# Mutational analysis of a nanobody against a Nitrospira MpsC domain

The target was the Na+-translocating membrane potential-generating system MpsC domain-containing protein from Nitrospira.

Target sequence: MAQARNKADIEYAVMLAILNFHTEFMKSNYAHVRVQMSPDEIDVTLTRQGSVPAEMRLARSEEGCALLRQVHEAMFVSCEDILRERIEPVVERKVREMVTTLDPLSGQSRIAIRF

Starting nanobody, numbered sequentially rather than by an antibody scheme: QVQLVESGGGSVQAGGSLRLSCAASGSTSAISAMGWYRQAPGKQRELVAAIKSSGSTDYADFVKGRFTISRDNAKNTVYLQMNSLKPEDTAVYYCKATLITRGSGVEFTIYWGQGTQVTVSS

Backbone model:
Amino acid sequence: MAQARNKADIEYAVMLAILNFHTEFMKSNYAHVRVQMSPDEIDVTLTRQGSVPAEMRLARSEEGCALLRQVHEAMFVSCEDILRERIEPVVERKVREMVTTLDPLSGQSRIAIRF
Amino acid sequence: QVQLVESGGGSVQAGGSLRLSCAASGSTSAISAMGWYRQAPGKQRELVAAIKSSGSTDYADFVKGRFTISRDNAKNTVYLQMNSLKPEDTAVYYCKATLITRGSGVEFTIYWGQGTQVTVSS
Repeated sequence: MAQARNKADIEYAVMLAILNFHTEFMKSNYAHVRVQMSPDEIDVTLTRQGSVPAEMRLARSEEGCALLRQVHEAMFVSCEDILRERIEPVVERKVREMVTTLDPLSGQSRIAIRF
Repeated sequence: QVQLVESGGGSVQAGGSLRLSCAASGSTSAISAMGWYRQAPGKQRELVAAIKSSGSTDYADFVKGRFTISRDNAKNTVYLQMNSLKPEDTAVYYCKATLITRGSGVEFTIYWGQGTQVTVSS
């Protein structure tokens, strides 16, 4: 059951957990992070600070984008249990599913956390 | 959008003092924290000092009481008073602002200034 905390307080706590997780395990710096909670989902958008020139060259083709997306998703899956353990206490709900996507050209990624 | 302009850098002999200023302009009401980072050639950018909108401060261990961060809320300006300067303090000093805004969700955004050079001669 949700606590006495309001939606914005929960979103803020999730934002901190996401940032700490990414700093620790993904070693990424972000210029922007947005967290929005709905009844059955938390939508997280992250925009990476800066770019790696070699990745930008790789992203010029669909094959390169697909590879970058696959690496992103694989790295996320490898640490998913850690993120789940940090999110569930904050939202006081069991996480059913977490899905991530990446746009290699913009450096924007999304995490959908479903309950 | 927030713009950050640093000033007050320069050259000084070891043991001297400098006062850095960082003026924030634009959409400043959402600023939750401001601070100073520094980067010497070939090194990573590192925290020097930060101050939250609450007034709470945080200092890197190497500061050891030599630097003091403060804020003038009316001017949206933060200051770094640097005393007992050492040659190892030589670096480009960057102002950072962290914004947290709330609306249909919560957003976290980081802005950096252009940097100001501090040079401490032995």

All structures and binding outcomes described here were predicted by computation, and none came from an assay.

## CDR3 along the target's helix and strand

The first design introduced V106Y into the binder's CDR3. Val106 lay against the target's helical residues Glu11, Tyr12 and Met15, while its backbone hydrogen-bonded to that of Val35 on a target strand. The modelled interaction became weaker, and the starting nanobody remained the parent sequence. No reliable binding arrangement emerged, possibly because a rigid aromatic ring was too bulky for the space between helix and strand.

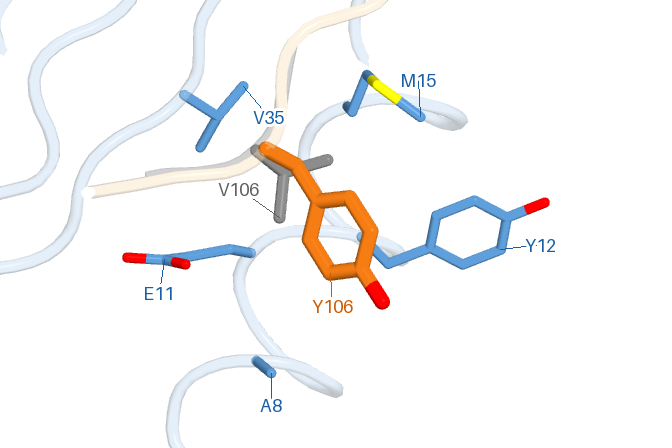
V106Y near the target's Glu11, Tyr12, Met15 and Val35, with the old side chain in gray, the new one in orange and target residues in blue. The close-ups each come from a single predicted structure, whose polar contacts are dashed; the discussion ignores those that don't recur across predictions.

Farther along CDR3, I110M replaced an isoleucine whose contact was a backbone hydrogen bond to the target's Ala31. Predicted binding was essentially unchanged, and the mutation was not kept. Met110 preserved the bond and reached the target's Tyr30 and His32, while the binder's framework Trp112 gained a hydrogen bond to Gln49. The backbone probably mattered more here than additional side-chain contact.

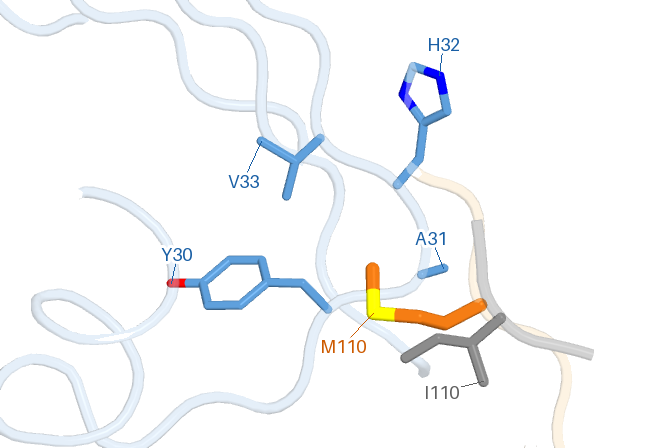
I110M beside the target's Tyr30, Ala31 and His32.

G105D added a negative charge where the binder's glycine only grazed the target's Glu11, Arg34, Val35 and Gln36. By the model, this design was about as likely to bind as the parent sequence, which stayed in place. Asp105 formed a salt bridge with Arg34 and rested against Gln36, but the nanobody shifted. Its Ala33 and Lys52 met the target's Tyr12, and its Tyr37 hydrogen-bonded to Asn20. Meanwhile, its Ile100 left Tyr12 and its Ser104 lost hydrogen bonds to Lys7 and Arg34, so gains and losses may have cancelled.

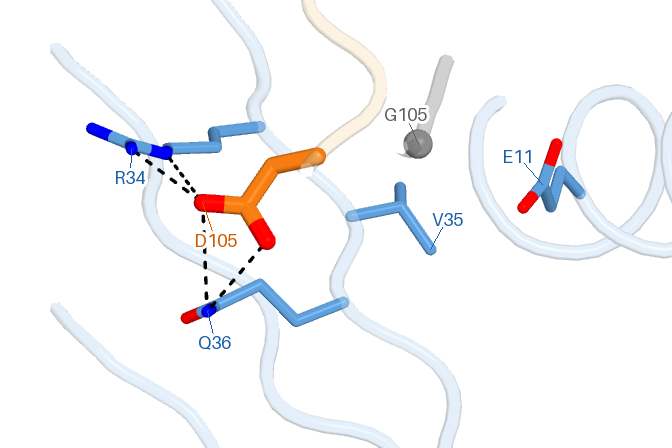
G105D with the target's Glu11, Arg34, Val35 and Gln36.

With I110P, proline replaced the binder residue whose backbone paired with the target's Ala31. The modelled interaction weakened greatly, and the complex could not be placed with confidence. Proline lacks an amide hydrogen and restricts backbone geometry, so it probably disrupted the pairing that both isoleucine and methionine supported.

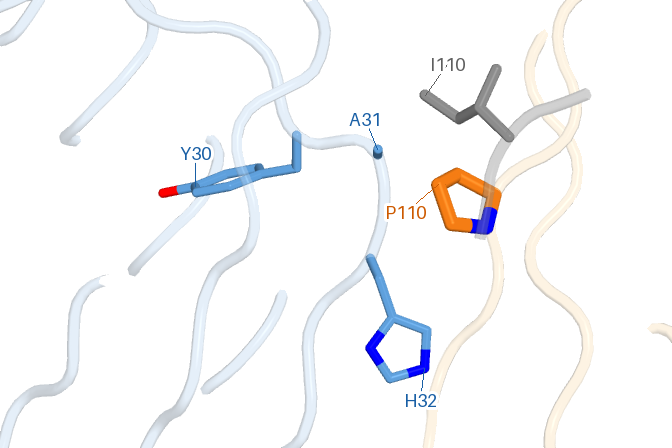
I110P next to the target's Tyr30, Ala31 and His32.

## Binder positions around the helix face

The binder's Ile100, earlier in CDR3, leaned on the target's Tyr12 and was the site of I100Y. This mutation made little difference to the modelled interaction and was set aside. Tyr100 touched both Tyr12 and Met15, and the binder's Arg102 settled against Ala8. The position evidently had room for a ring, although the broader contact brought no clear advantage.

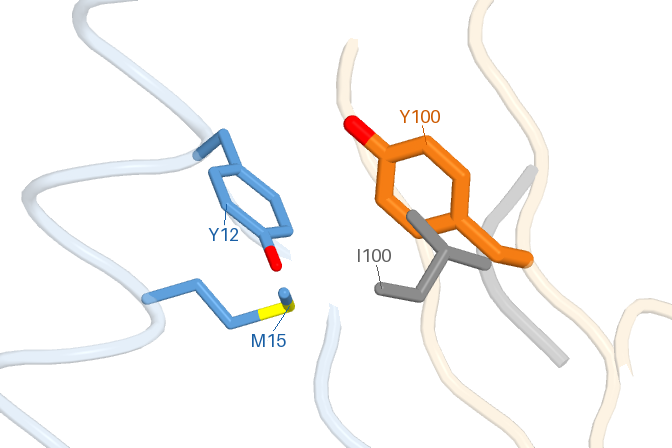
I100Y alongside the target's Tyr12 and Met15.

V106K placed a long, positively charged side chain where valine contacted the target's Glu11, Tyr12 and Met15. The model judged this design less likely to bind and gave it no dependable orientation. Although Glu11 offered an opposite charge, the cost of partly burying lysine near Tyr12 and Met15 may have outweighed any attraction.

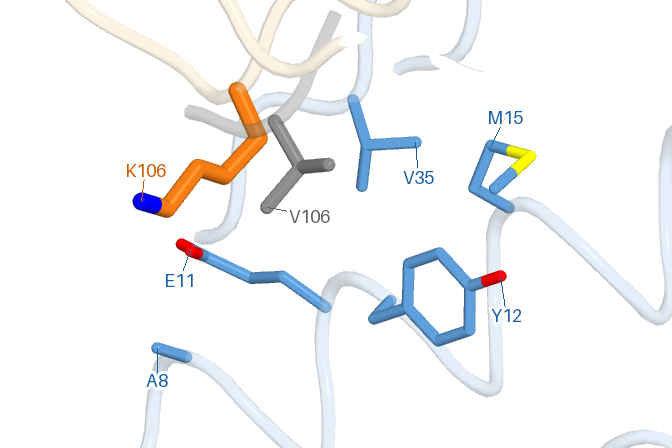
V106K among the target's Glu11, Tyr12 and Met15.

In CDR2, K52L exchanged a lysine that had no consistent target contact for a hydrophobic leucine. The modelled interaction grew weaker, and the position of the nanobody became uncertain. The contacts in the parent sequence did not explain this result.

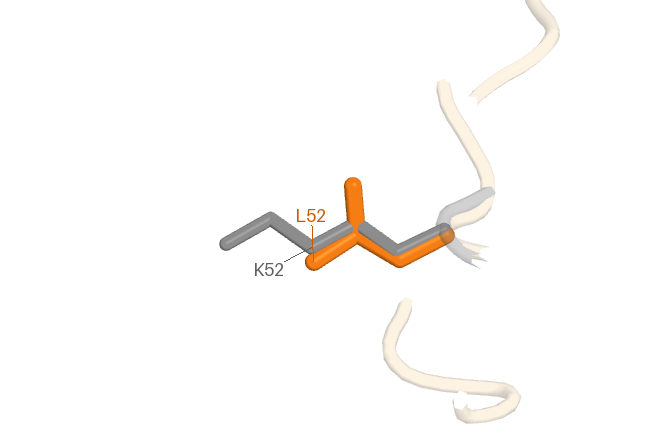
K52L laid onto the parent sequence's pose, with no target residue close enough to be drawn.

The next design, V106D, substituted a short acidic side chain for the valine lying against the target's Glu11, Tyr12 and Met15. Binding became less likely, by the model, and no well-defined complex was obtained. Aspartate is costly to strip of water and could also have been repelled by Glu11. Together with the lysine design, this suggested that neither charge suited the site.

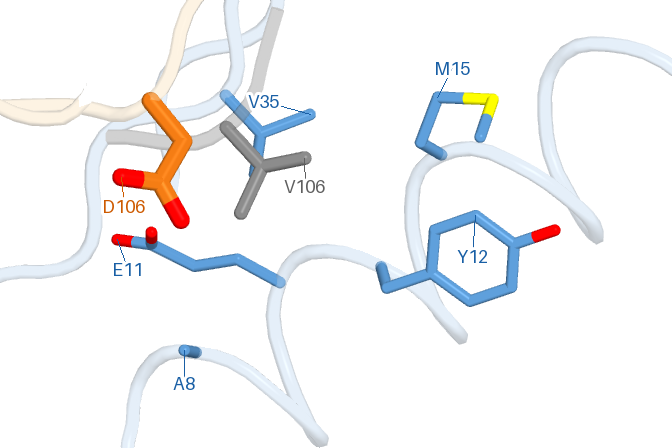
V106D near the target's Glu11, Tyr12 and Met15.

V106A trimmed the same valine, with its contacts to Glu11, Tyr12 and Met15, to a methyl group. The modelled interaction held roughly steady, and the parent sequence was retained. Ala106 kept the Glu11 contact and the backbone bond to Val35, but the nanobody moved. Its Ile100 lost the target's Tyr12, its Ser104 lost Lys7, and its Phe108 lost Leu19. In exchange, its Ala33 and Lys52 reached Tyr12 and its Arg102 formed a salt bridge with Glu11, which may have compensated for the smaller side chain.

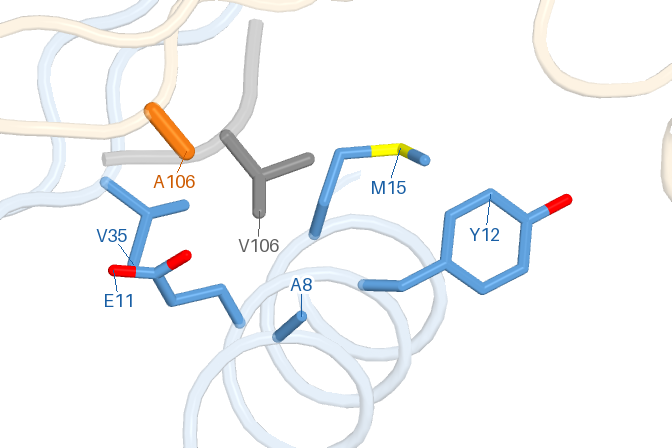
V106A with the target's Glu11, Tyr12, Met15 and Val35.

In V106P, a ring that constrains the backbone replaced the valine wedged between the target's helix and Val35. The result was a weaker modelled interaction. Pro106 still touched Glu11 and kept a backbone bond to Val35, presumably through its carbonyl. The nanobody shifted and gave up the same Ile100, Ser104 and Phe108 contacts as with alanine, but this time only Phe108 found a new partner, the target's Tyr12. A stiffer loop may have been less able to compensate.

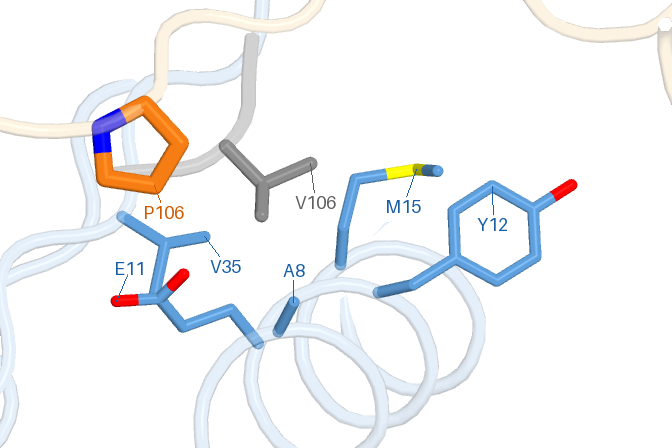
V106P beside the target's Glu11, Tyr12, Met15 and Val35.

R102Q removed the positive charge from a CDR3 arginine that only brushed the target's Ala8, Asp9 and Tyr12. This design was less likely to bind, by the model, and lacked a trustworthy docked structure. Such light contacts hardly accounted for the loss, although arginine may have supplied a longer-range attraction to the target's acidic Asp9 and Glu11.

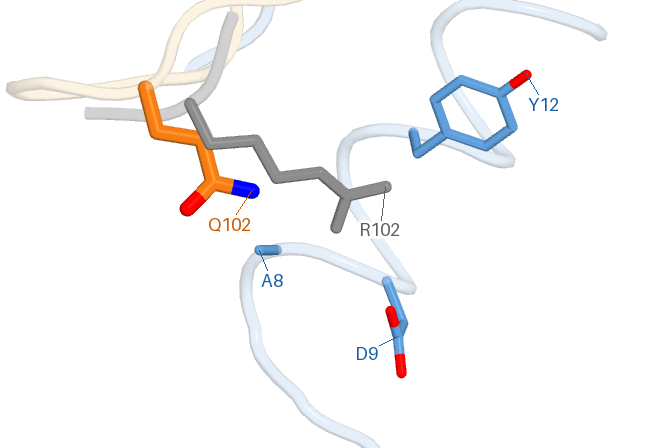
R102Q near the target's Ala8, Asp9 and Tyr12.

I100R brought a positive charge to the binder position that rested on the target's Tyr12. The modelled interaction was neither clearly stronger nor weaker, so isoleucine stayed. Arg100 traded the Tyr12 contact for a salt bridge with Glu11. The binder's Ala33 and Lys52 took up Tyr12 and its Tyr37 bonded to Asn20, while its Ser104 lost Lys7 and its Phe108 lost Leu19. The new charge pair appeared to be part of an even exchange.

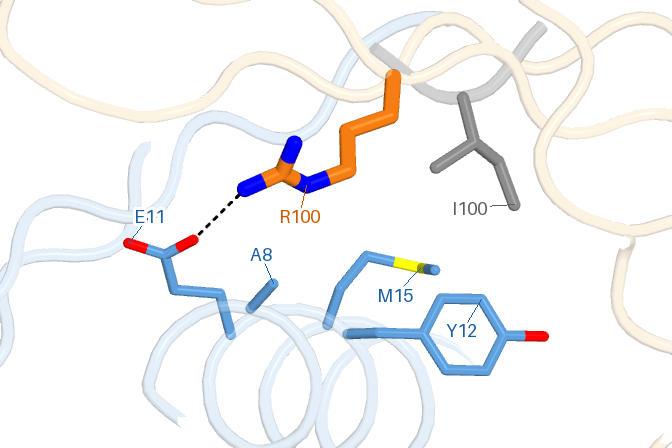
I100R with the target's Glu11, Tyr12 and Met15.

Proline was then introduced by R102P, in place of the arginine at the fringe of the target's Ala8, Asp9 and Tyr12. The modelled interaction weakened, with no convincing placement of the binder. As glutamine had also fared poorly, the missing charge was a plausible common cause, and backbone restriction may have contributed.

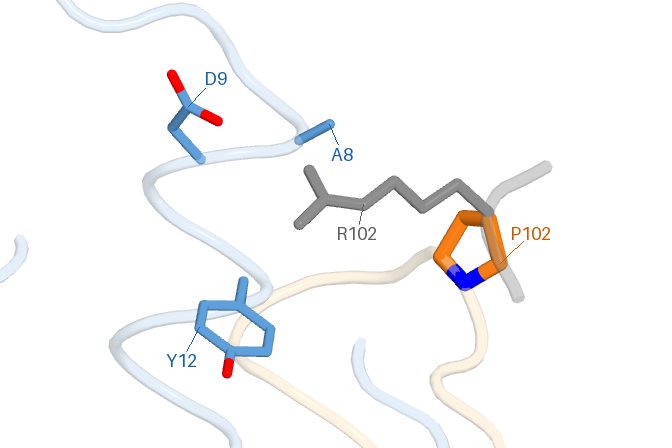
R102P laid onto the parent sequence's pose, near the target's Ala8, Asp9 and Tyr12.

I100G removed altogether the side chain that met the target's Tyr12. By the model, the nanobody became far less likely to bind, and its docking was unresolved. Isoleucine, tyrosine and arginine had performed similarly, so the position seemed to need a substantial side chain more than a particular chemistry. Glycine may also have left CDR3 too flexible.

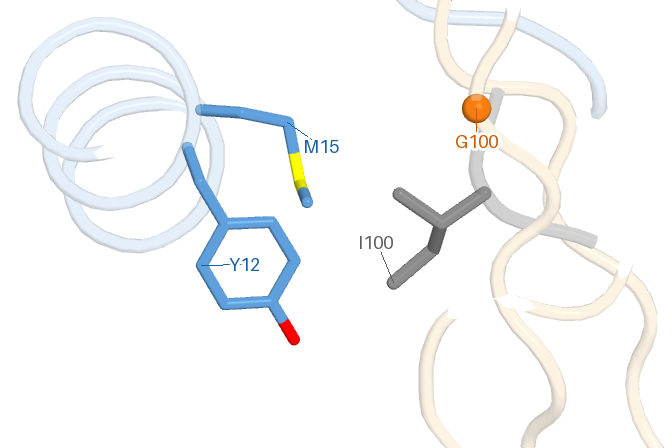
I100G beside the target's Tyr12 and Met15.

## The region around the target's Met15 and His32

F108P altered a CDR3 residue with two roles: the ring of Phe108 lay on the target's Met15 and Leu19, and its backbone hydrogen-bonded to that of Val33. A much weaker modelled interaction followed, without a credible bound arrangement. As at position 110, proline probably interrupted the pairing between CDR3 and the target strand.

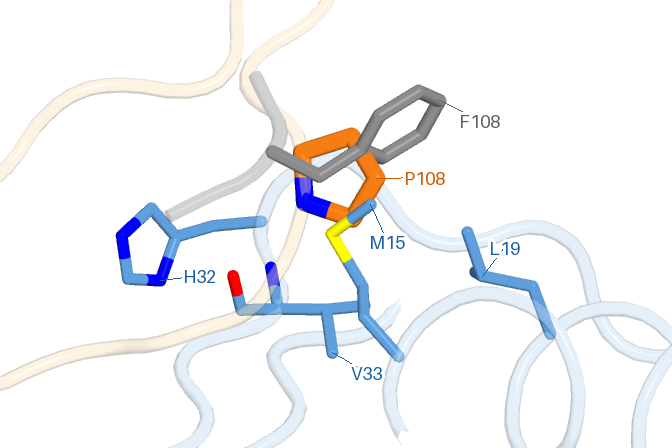
F108P laid onto the parent sequence's pose, near the target's Met15, Leu19 and Val33.

V106M offered a longer, flexible, nonpolar side chain in place of the valine touching the target's Glu11, Tyr12 and Met15. The predicted likelihood of binding hardly moved, and valine was kept. Met106 maintained those contacts and the Val35 bond while extending to Ala8. The binder's Arg102 also met Ala8 but came close to the like-charged Lys7, perhaps offsetting the gain. Methionine's flexibility may explain why it was tolerated where tyrosine was not.

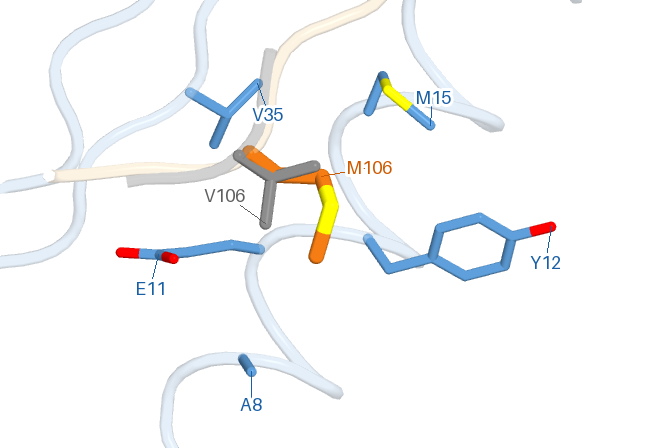
V106M among the target's Ala8, Glu11, Tyr12, Met15 and Val35.

F108Y added a hydroxyl group to the ring that contacted the target's Met15 and Leu19. The modelled interaction became stronger, and this design became the parent sequence. Tyr108 retained both contacts and the backbone bond to Val33, and its side chain now touched Val33 as well. No new hydrogen bond appeared. The closer fit may have helped, or a polar tip may simply have suited this position.

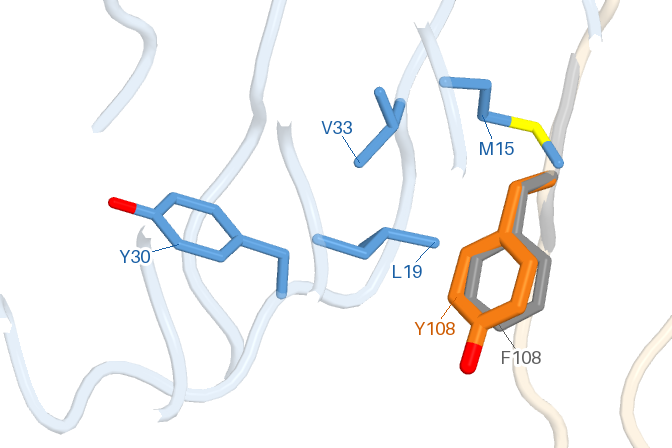
F108Y with the target's Met15, Leu19 and Val33.

On that background, T109W enlarged a binder threonine that made only glancing contact with the target's Ala31 and His32. The model rated the design more likely to bind, and the parent sequence now carried F108Y+T109W. Trp109 lay against His32, although the binder's Arg102 lost a hydrogen bond to the backbone of Ala8. Neighbouring side chains in an extended chain point in opposite directions, so the broad indole ring probably covered strand surface without crowding residue 108.

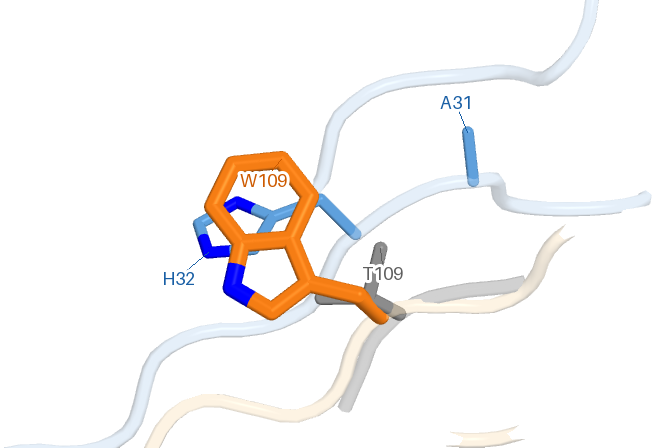
T109W next to the target's Ala31 and His32.

Y108Q exchanged the tyrosine, which in this parent sequence contacted the target's Met15 and Leu19 and paired with Val33, for a slimmer polar residue. The modelled interaction strengthened, and the mutation was carried forward. Gln108 kept Met15 and the Val33 backbone bond but no longer reached Leu19. The binder's Val106 regained contacts with Tyr12 and Met15, which it had made in the starting design but which had since lapsed. Removing the ring may have let the loop seat better. Since both tyrosine and glutamine improved the prediction, a polar end on an intact backbone seemed more useful than aromaticity.

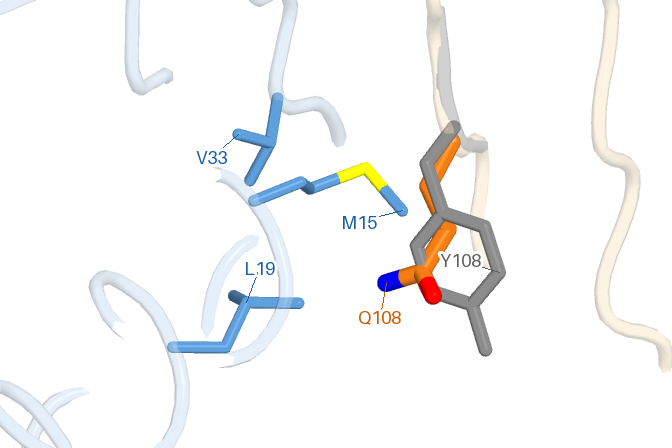
Y108Q near the target's Met15, Leu19 and Val33.

## The interface as a whole

The best design carried F108Q+T109W relative to the starting nanobody. By the model it was far more likely to bind, although its predicted interface was only moderately confident.

Final sequence: QVQLVESGGGSVQAGGSLRLSCAASGSTSAISAMGWYRQAPGKQRELVAAIKSSGSTDYADFVKGRFTISRDNAKNTVYLQMNSLKPEDTAVYYCKATLITRGSGVEQWIYWGQGTQVTVSS

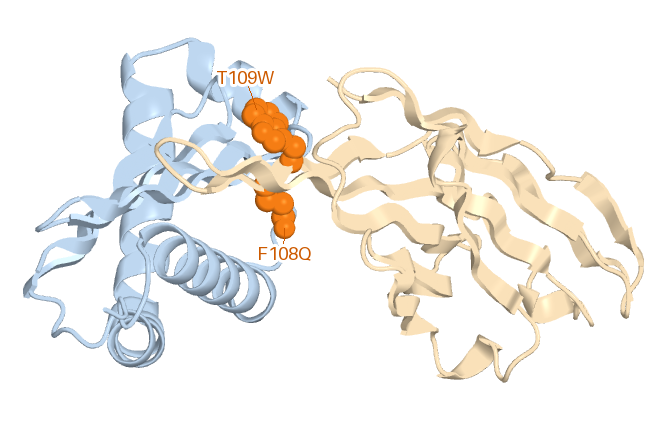
The whole final complex, with the target in pale blue, the binder in pale orange and the side chains that differ from the start as orange spheres.

The predictions favored a CDR3 running along the target strand, with the backbones of binder residues 106, 108 and 110 bonded to Val35, Val33 and Ala31, respectively. Position 106 suited a small or flexible nonpolar side chain facing the target's Ala8, Glu11, Tyr12 and Met15, with valine, alanine and methionine performing alike. Position 108 did best with glutamine against Met15, and contact with Leu19 was dispensable. Position 109 benefited from a large aromatic side chain on His32.

Several unchanged binder residues completed the modelled interface. Glu107 hydrogen-bonded to the target's His32 and formed a salt bridge with Arg34, Ser104 bonded to Lys7 and Arg34, and Trp112 bonded to Gln49. None of these was mutated, so their individual importance remained untested.

The predictions also favored retaining a substantial side chain at binder position 100, along with Arg102 and Lys52, even though these made no steady contact in the final complex. They disfavored proline at 102, 106 and especially 108 and 110, glycine at 100, and a charge or bulky aromatic ring at 106. New salt bridges from positions 100 and 105 gave no net predicted gain, as each came at the expense of existing contacts.